The target is an F-box associated domain-containing protein from Caenorhabditis remanei.

Target sequence: MDGIVISLGYSNLSDSDLNVFLKHWLAGGCPRLKYFKAGIHSVNILQVLAGLMHNAVYMENSRNYTSPFGYTLTLSDGYDIQRSDGVTATVNYQPPRTFVIAVWPETTHNFN

Starting minibinder, the initial reference for comparison: LRKLTKKEMLEKLLKFMMLIDRVSRGEIIEGDPDFGGIVFDPEQPEAELNRKYTQVFKYLGLNGDVNVHVAN

Backbone model:
Amino acid sequence: MDGIVISLGYSNLSDSDLNVFLKHWLAGGCPRLKYFKAGIHSVNILQVLAGLMHNAVYMENSRNYTSPFGYTLTLSDGYDIQRSDGVTATVNYQPPRTFVIAVWPETTHNFN
Amino acid sequence: LRKLTKKEMLEKLLKFMMLIDRVSRGEIIEGDPDFGGIVFDPEQPEAELNRKYTQVFKYLGLNGDVNVHVAN
Repeated sequence: MDGIVISLGYSNLSDSDLNVFLKHWLAGGCPRLKYFKAGIHSVNILQVLAGLMHNAVYMENSRNYTSPFGYTLTLSDGYDIQRSDGVTATVNYQPPRTFVIAVWPETTHNFN
Repeated sequence: LRKLTKKEMLEKLLKFMMLIDRVSRGEIIEGDPDFGGIVFDPEQPEAELNRKYTQVFKYLGLNGDVNVHVAN
């Protein structure tokens, strides 16, 4: 499985920075990105998703995500966003400081 | 020190994310003034590339150690 995993330590990225990044990804940017993790002190997920809520679906149930390197994470309380090509990503903020974007395999279209 | 506007910083952040993708695909990046002129050679060790990505991130006014890992 090919893909890019990006991990930032503690970061000063803002909600608006993350919003712009998500809009870029939705437009087809960063096509090889599979997992993005950053330590961020405070995230307002609704501000991160500003202008994207019509494409966002709240994750009712937890799901297991397997990274390109084979480790598995349980994702819960996040939002699914989907590109026009059908690729889905989960956007999540896990207290105390973990922001995640997890891109699902291209064969994954509908989780509920 | 030149202060970037929020708009300029966001545009450079997007270019930075595309830079990572281009290097991960094997493209050599000749120094771009927007990123401090830093050259990326995809044949360099991952640790060297991540130091350079971190330097660019700091150049953009952002904190954080950047760690990019590419799965085959």

Every structure and binding outcome here is predicted by computation, not measured.

Mutant 1 changes F to V at position 57, in the binder's second helix, where the ring rests on target L8 and L13. Is the predicted effect on affinity positive, negative, or null?

Result: Strongly negative. The binder can no longer be placed reliably. Valine is probably too short to reach across both leucines.

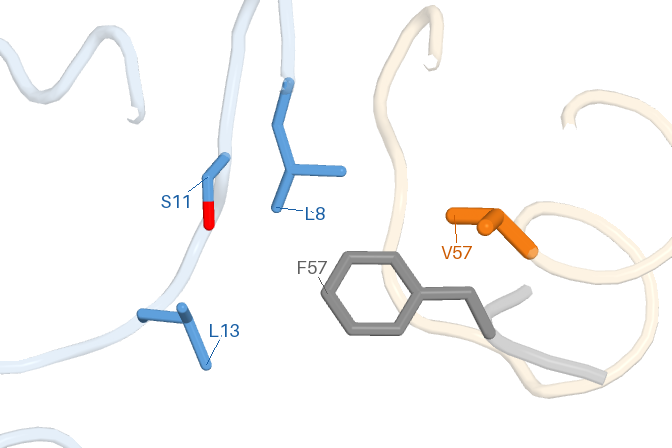
F to V at position 57 near target L8, S11 and L13, with the old side chain gray, the new one orange and target residues blue. Only one of the repeated predictions is pictured each time, with dashes for its possible hydrogen bonds; the discussion ignores those that don't recur across predictions.

Mutant 2 changes L to M at position 62 and G to E at position 64. In this binder loop, L62 lies against target L13 and G64 grazes target Y10. Is the binder predicted to become stickier?

Result: No, far less sticky. No dependable bound arrangement emerges, and either mutation could be responsible.

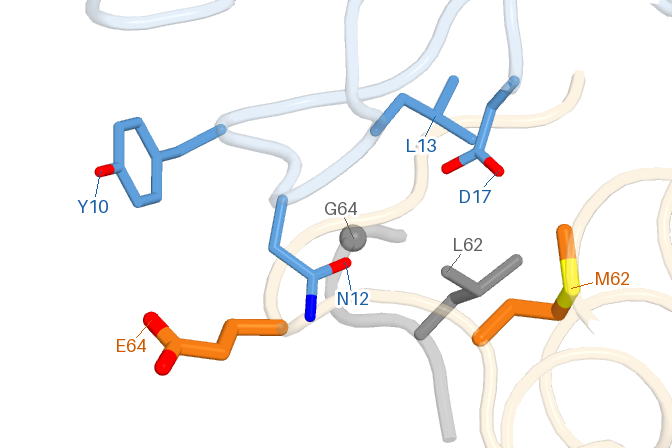
L to M at position 62 and G to E at position 64, with target Y10, N12, L13 and D17.

Mutant 3 changes only G to Q at position 64, beside target Y10. Is this predicted to be harmful or helpful?

Result: Very harmful, apparently. The binder's placement is again uncertain. The loop may have trouble accommodating a long side chain here.

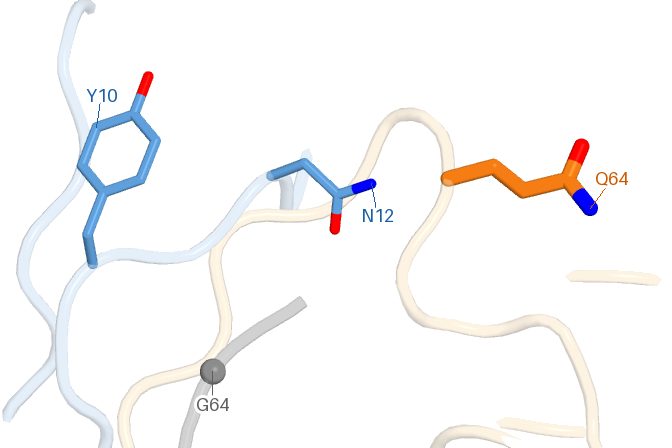
G to Q at position 64, with target Y10 and N12.

Mutant 4 changes N to W at position 72, the binder's C-terminus, which brushes target M1 and D2. Is the computed effect on affinity positive, negative, or null?

Result: Negative. Tryptophan only skims target M1, D2 and R32, and binder N63 loses its backbone hydrogen bond to target S11. The large ring seems to find nowhere to bury itself.

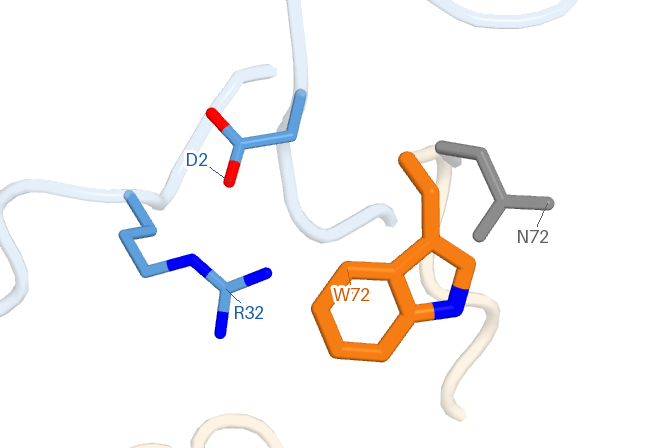
N to W at position 72, with target D2 and R32.

Mutant 5 changes V to Q at position 66 and H to V at position 69, in the binder's strand. V66 contacts target L8, while H69 pairs with the backbone of target V5 and leans on target F69. Does the modelled binder become stickier?

Result: No, much less sticky, with no trustworthy bound structure. A polar group beside the leucine or the loss of the histidine ring could each be costly.

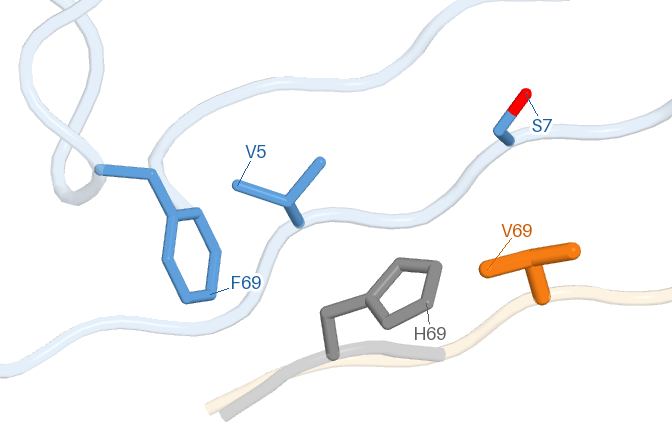
H to V at position 69, with target V5, S7 and F69.

Mutant 6 changes M to E at position 17, where the binder's first helix meets target F21. Is this expected to be harmful or helpful?

Result: Harmful, apparently. Glutamate touches target F21 and C30, but binder L14 loses target V20 and binder F57 loses target L13. Burying a charge against this nonpolar patch is probably unfavorable.

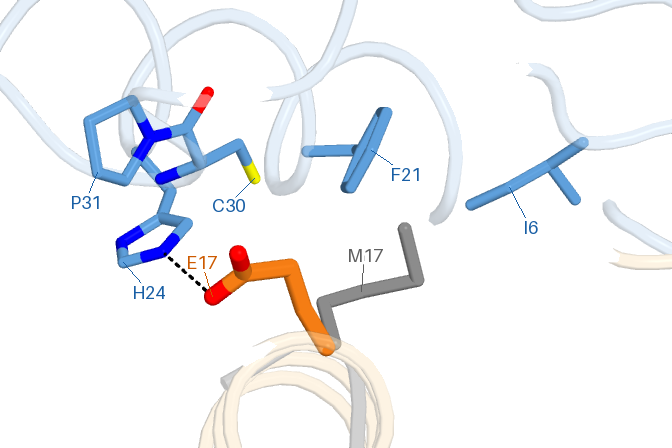
M to E at position 17, with target I6, F21, H24 and C30.

Mutant 7 changes G to P at position 61 and A to S at position 71. In the loop, G61 makes a backbone hydrogen bond to target N12. In the strand, A71 pairs with target G3 and touches target P68 and F69. Is the predicted effect on affinity positive, negative, or null?

Result: Strongly negative. Proline may distort the loop, or serine may suit its nonpolar neighbors poorly, but there is no reliable complex to inspect.

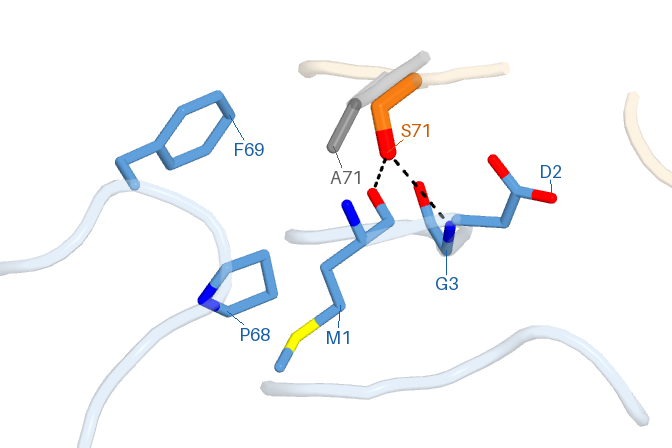
A to S at position 71, with target G3, P68 and F69.

Mutant 8 changes L to F at position 62, the loop residue lying against target L13. Is the binder predicted to become stickier?

Result: Yes, far stickier, and this becomes the reference. F62 reaches target D17 as well as L13. Binder M17 gains target I6 and F36, and binder D21 gains target C30, although binder L10 loosens from target D17 and V20. The larger ring may help reseat the first helix in this sequence.

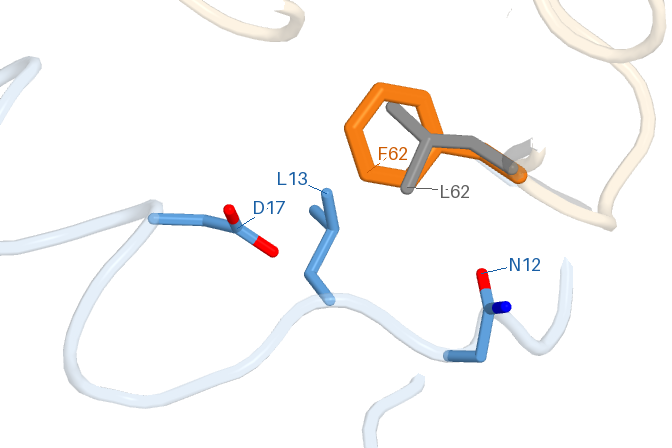
L to F at position 62, with target N12, L13 and D17.

Mutant 9 changes L to F at position 13 and A to K at position 71. The first-helix leucine touches target L13, D17 and L18, and the alanine meets target G3, P68 and F69. Is the pair predicted to be harmful or helpful?

Result: Helpful, apparently, and both mutations enter the reference. F13 trades target L18 for F21 and F36, while K71 keeps the alanine's contacts and adds target D2. Aromatic packing, a positive charge near an acid, or both may account for the gain.

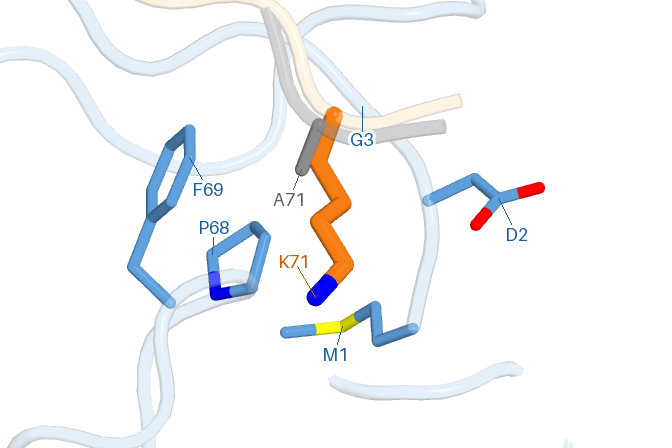
A to K at position 71, with target D2, G3, P68 and F69.

Mutant 10 changes I to S at position 20 and N to K at position 63. I20, in the first helix, sits on target I4 and I6. N63, in the loop, touches target N12 and makes a backbone hydrogen bond to it. Is the computed effect on affinity positive, negative, or null?

Result: Strongly negative. Both new residues scarcely reach the target, and binder S24 loses its hydrogen bond to target R32. Lost hydrophobic packing and a loosened loop are both plausible causes.

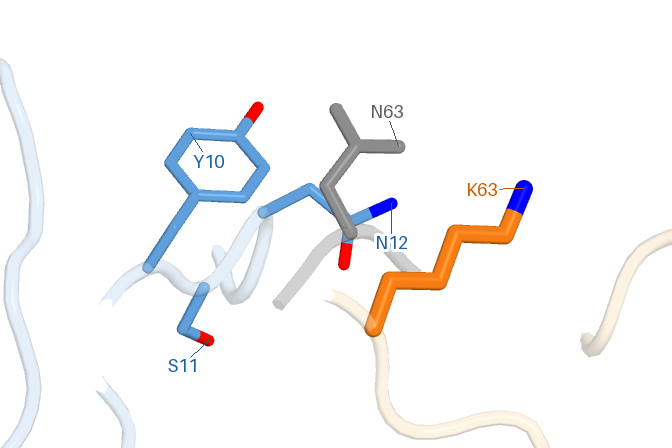
N to K at position 63, with target Y10, S11 and N12.

Mutant 11 changes F to L at position 62, restoring the starting residue where the ring touches target L13 and D17. Does the modelled binder become stickier?

Result: No, about equally sticky, so the reference keeps F62. Leucine contacts only target L13, while binder K12 forms a salt bridge with target D17. The ring may matter less now that binder F13 and K71 are present: a residue's value can depend on the surrounding sequence.

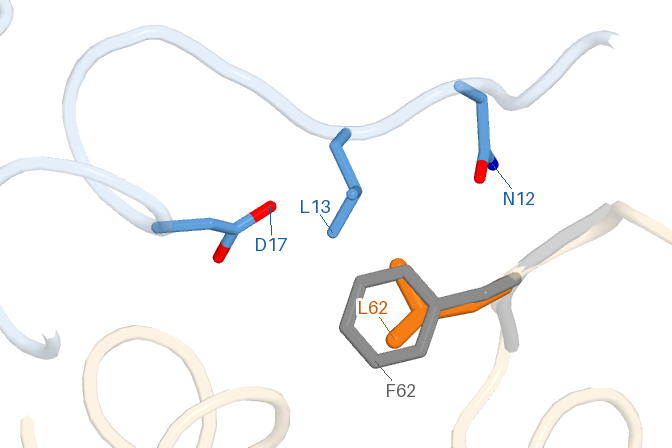
F to L at position 62, with target N12, L13 and D17.

Mutant 12 changes R to D at position 25 and N to Q at position 63. R25, in the first helix, lies along target R32, and N63 holds target N12. Is the pair expected to be harmful or helpful?

Result: Very harmful, apparently, even though D25 forms a salt bridge with target R32. Q63 bonds to the backbone of target Y10 instead of N12, and binder F13 loses target L13 and D17. This rearrangement may outweigh the charge pair, though neither mutation can be blamed alone.

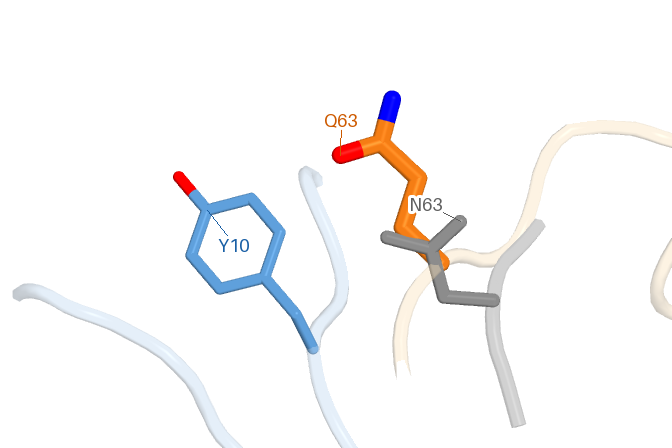
N to Q at position 63, with target Y10.

Mutant 13 changes G to S at position 64, where the loop lightly touches target G9 and Y10. Is the predicted effect on affinity positive, negative, or null?

Result: Null, and glycine stays. Serine hydrogen-bonds to the backbone of target G9 and contacts target S11, while binder N63 loses its packing against target N12. A small side chain seems to fit, with gains and losses cancelling.

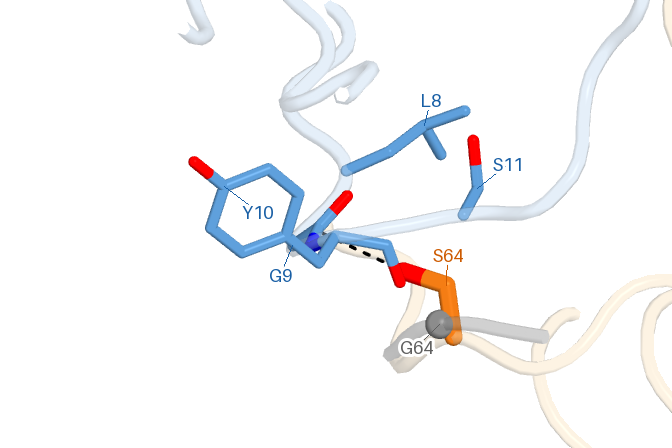
G to S at position 64, with target G9, Y10 and S11.

Mutant 14 changes L to A at position 10 and F to Y at position 62. L10, in the first helix, grazes target D17 and V20, and F62 rests on target L13 and D17. Is the binder predicted to become stickier?

Result: Yes, stickier, and both mutations join the reference. Y62 keeps the ring's contacts, adds target N12 and hydrogen-bonds to target D17. A10 sits against target V20 and makes a backbone hydrogen bond to target D17. The added hydroxyl and a closer approach by the helix could each contribute.

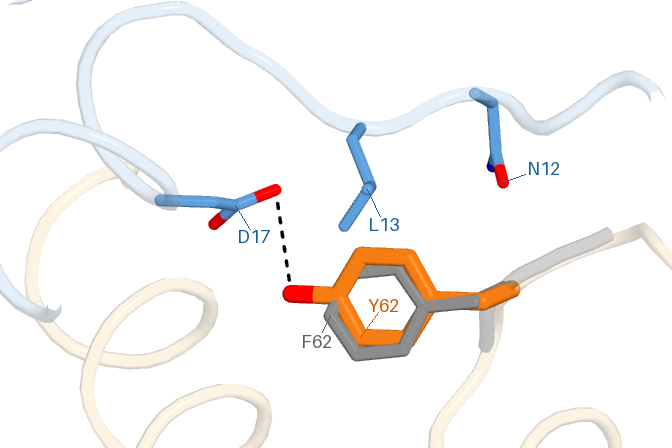
F to Y at position 62, with target N12, L13 and D17.

Mutant 15 changes R to V at position 25, where arginine now contacts target P31 and R32. Is this predicted to be harmful or helpful?

Result: Neither, apparently, and arginine stays. Valine still touches target R32, suggesting that neither length nor positive charge is essential here.

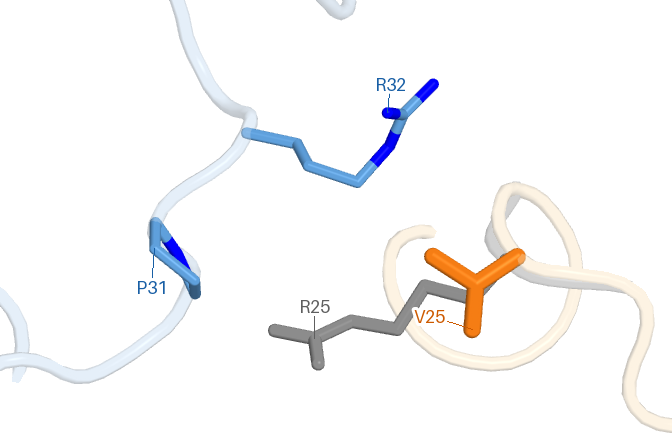
R to V at position 25, with target P31 and R32.

Mutant 16 changes G to Y at position 64 and V to W at position 68. G64 brushes target G9 and Y10, and V68, in the strand, contacts target I6. Is the computed effect on affinity positive, negative, or null?

Result: Negative. Y64 spreads over target Y10, S11 and N12, and W68 over target I6, L8 and F36. However, binder I20 and S24 lose target I4, and binder G61 loses its bond to target N12. The added bulk seems to win local contacts by disturbing the wider fit.

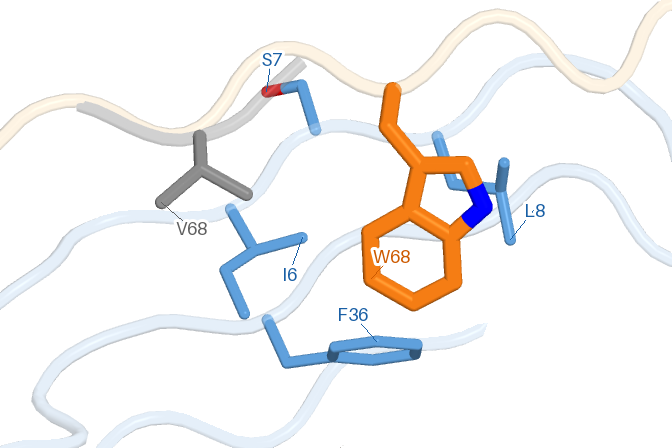
V to W at position 68, with target I6, L8 and F36.

Mutant 17 changes N to S at position 67, a strand residue whose backbone pairs with target S7. Does the modelled binder become stickier?

Result: No, about equally sticky, and the reference is unchanged. The hydrogen bond persists, presumably because it does not involve the side chain.

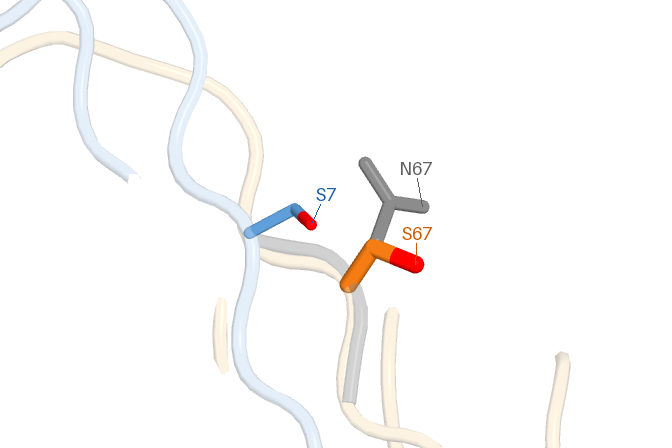
N to S at position 67, with target S7.

Mutant 18 combines N to S at position 67 with H to E at position 69. N67 pairs with target S7, while H69 pairs with target V5 and leans on target F69. Is the combination expected to be harmful or helpful?

Result: Neither, apparently, so it is not carried forward. The backbone pairing survives, and glutamate still lies against target F69. Since the serine alone is neutral, the histidine ring also appears dispensable.

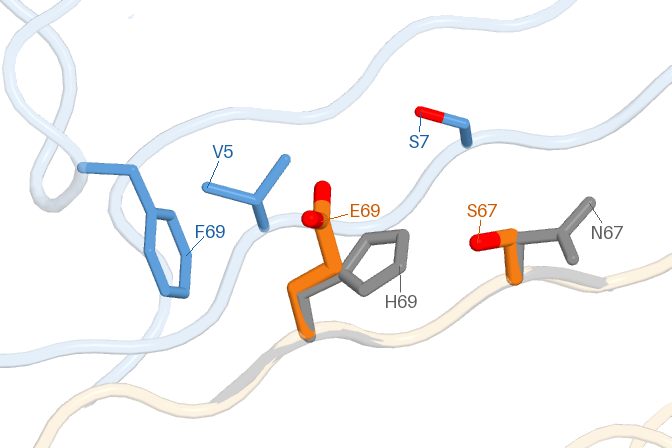
N to S at position 67 and H to E at position 69, with target V5, S7 and F69.

The best design overall is mutant 14, which differs from the start by carrying A10, F13, Y62 and K71. It is predicted to bind far better than the start, with a confidently modelled interface.

Its sequence: LRKLTKKEMAEKFLKFMMLIDRVSRGEIIEGDPDFGGIVFDPEQPEAELNRKYTQVFKYLGYNGDVNVHVKN

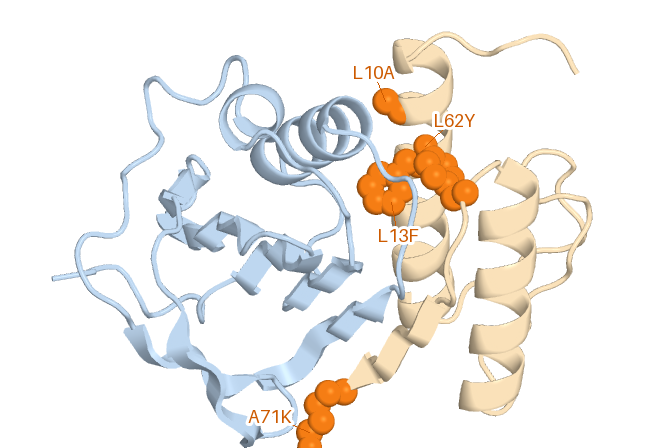
The final complex, with the target pale blue, the binder pale orange and side chains that differ from the start as orange spheres.

Against this target, the predictions favor a binder that combines backbone pairing with hydrophobic packing. Binder positions 65, 67, 69 and 71 pair with target G9, S7, V5 and G3, with some freedom of side chain at 67 and 69. Binder F13, L14, M17, I20, F57, V66 and V68 cover the nonpolar surface formed by target I4, I6, L8, L13, V20, F21 and F36. A large hydrophobic residue is favored at 57, and a nonpolar one at 17.

The predictions also favor phenylalanine at 13 together with lysine at 71, near target D2, and alanine at 10 together with tyrosine at 62, both bonding to target D17. Position 64 is best kept small, while 25 accepts arginine or valine.

They disfavor shrinking 57, a negative charge at 17, long side chains at 64 and tryptophan at 72. Less certainly, because these come only in pairs, they argue against polar residues at 20 or 66, proline at 61, replacing N63 and tryptophan at 68.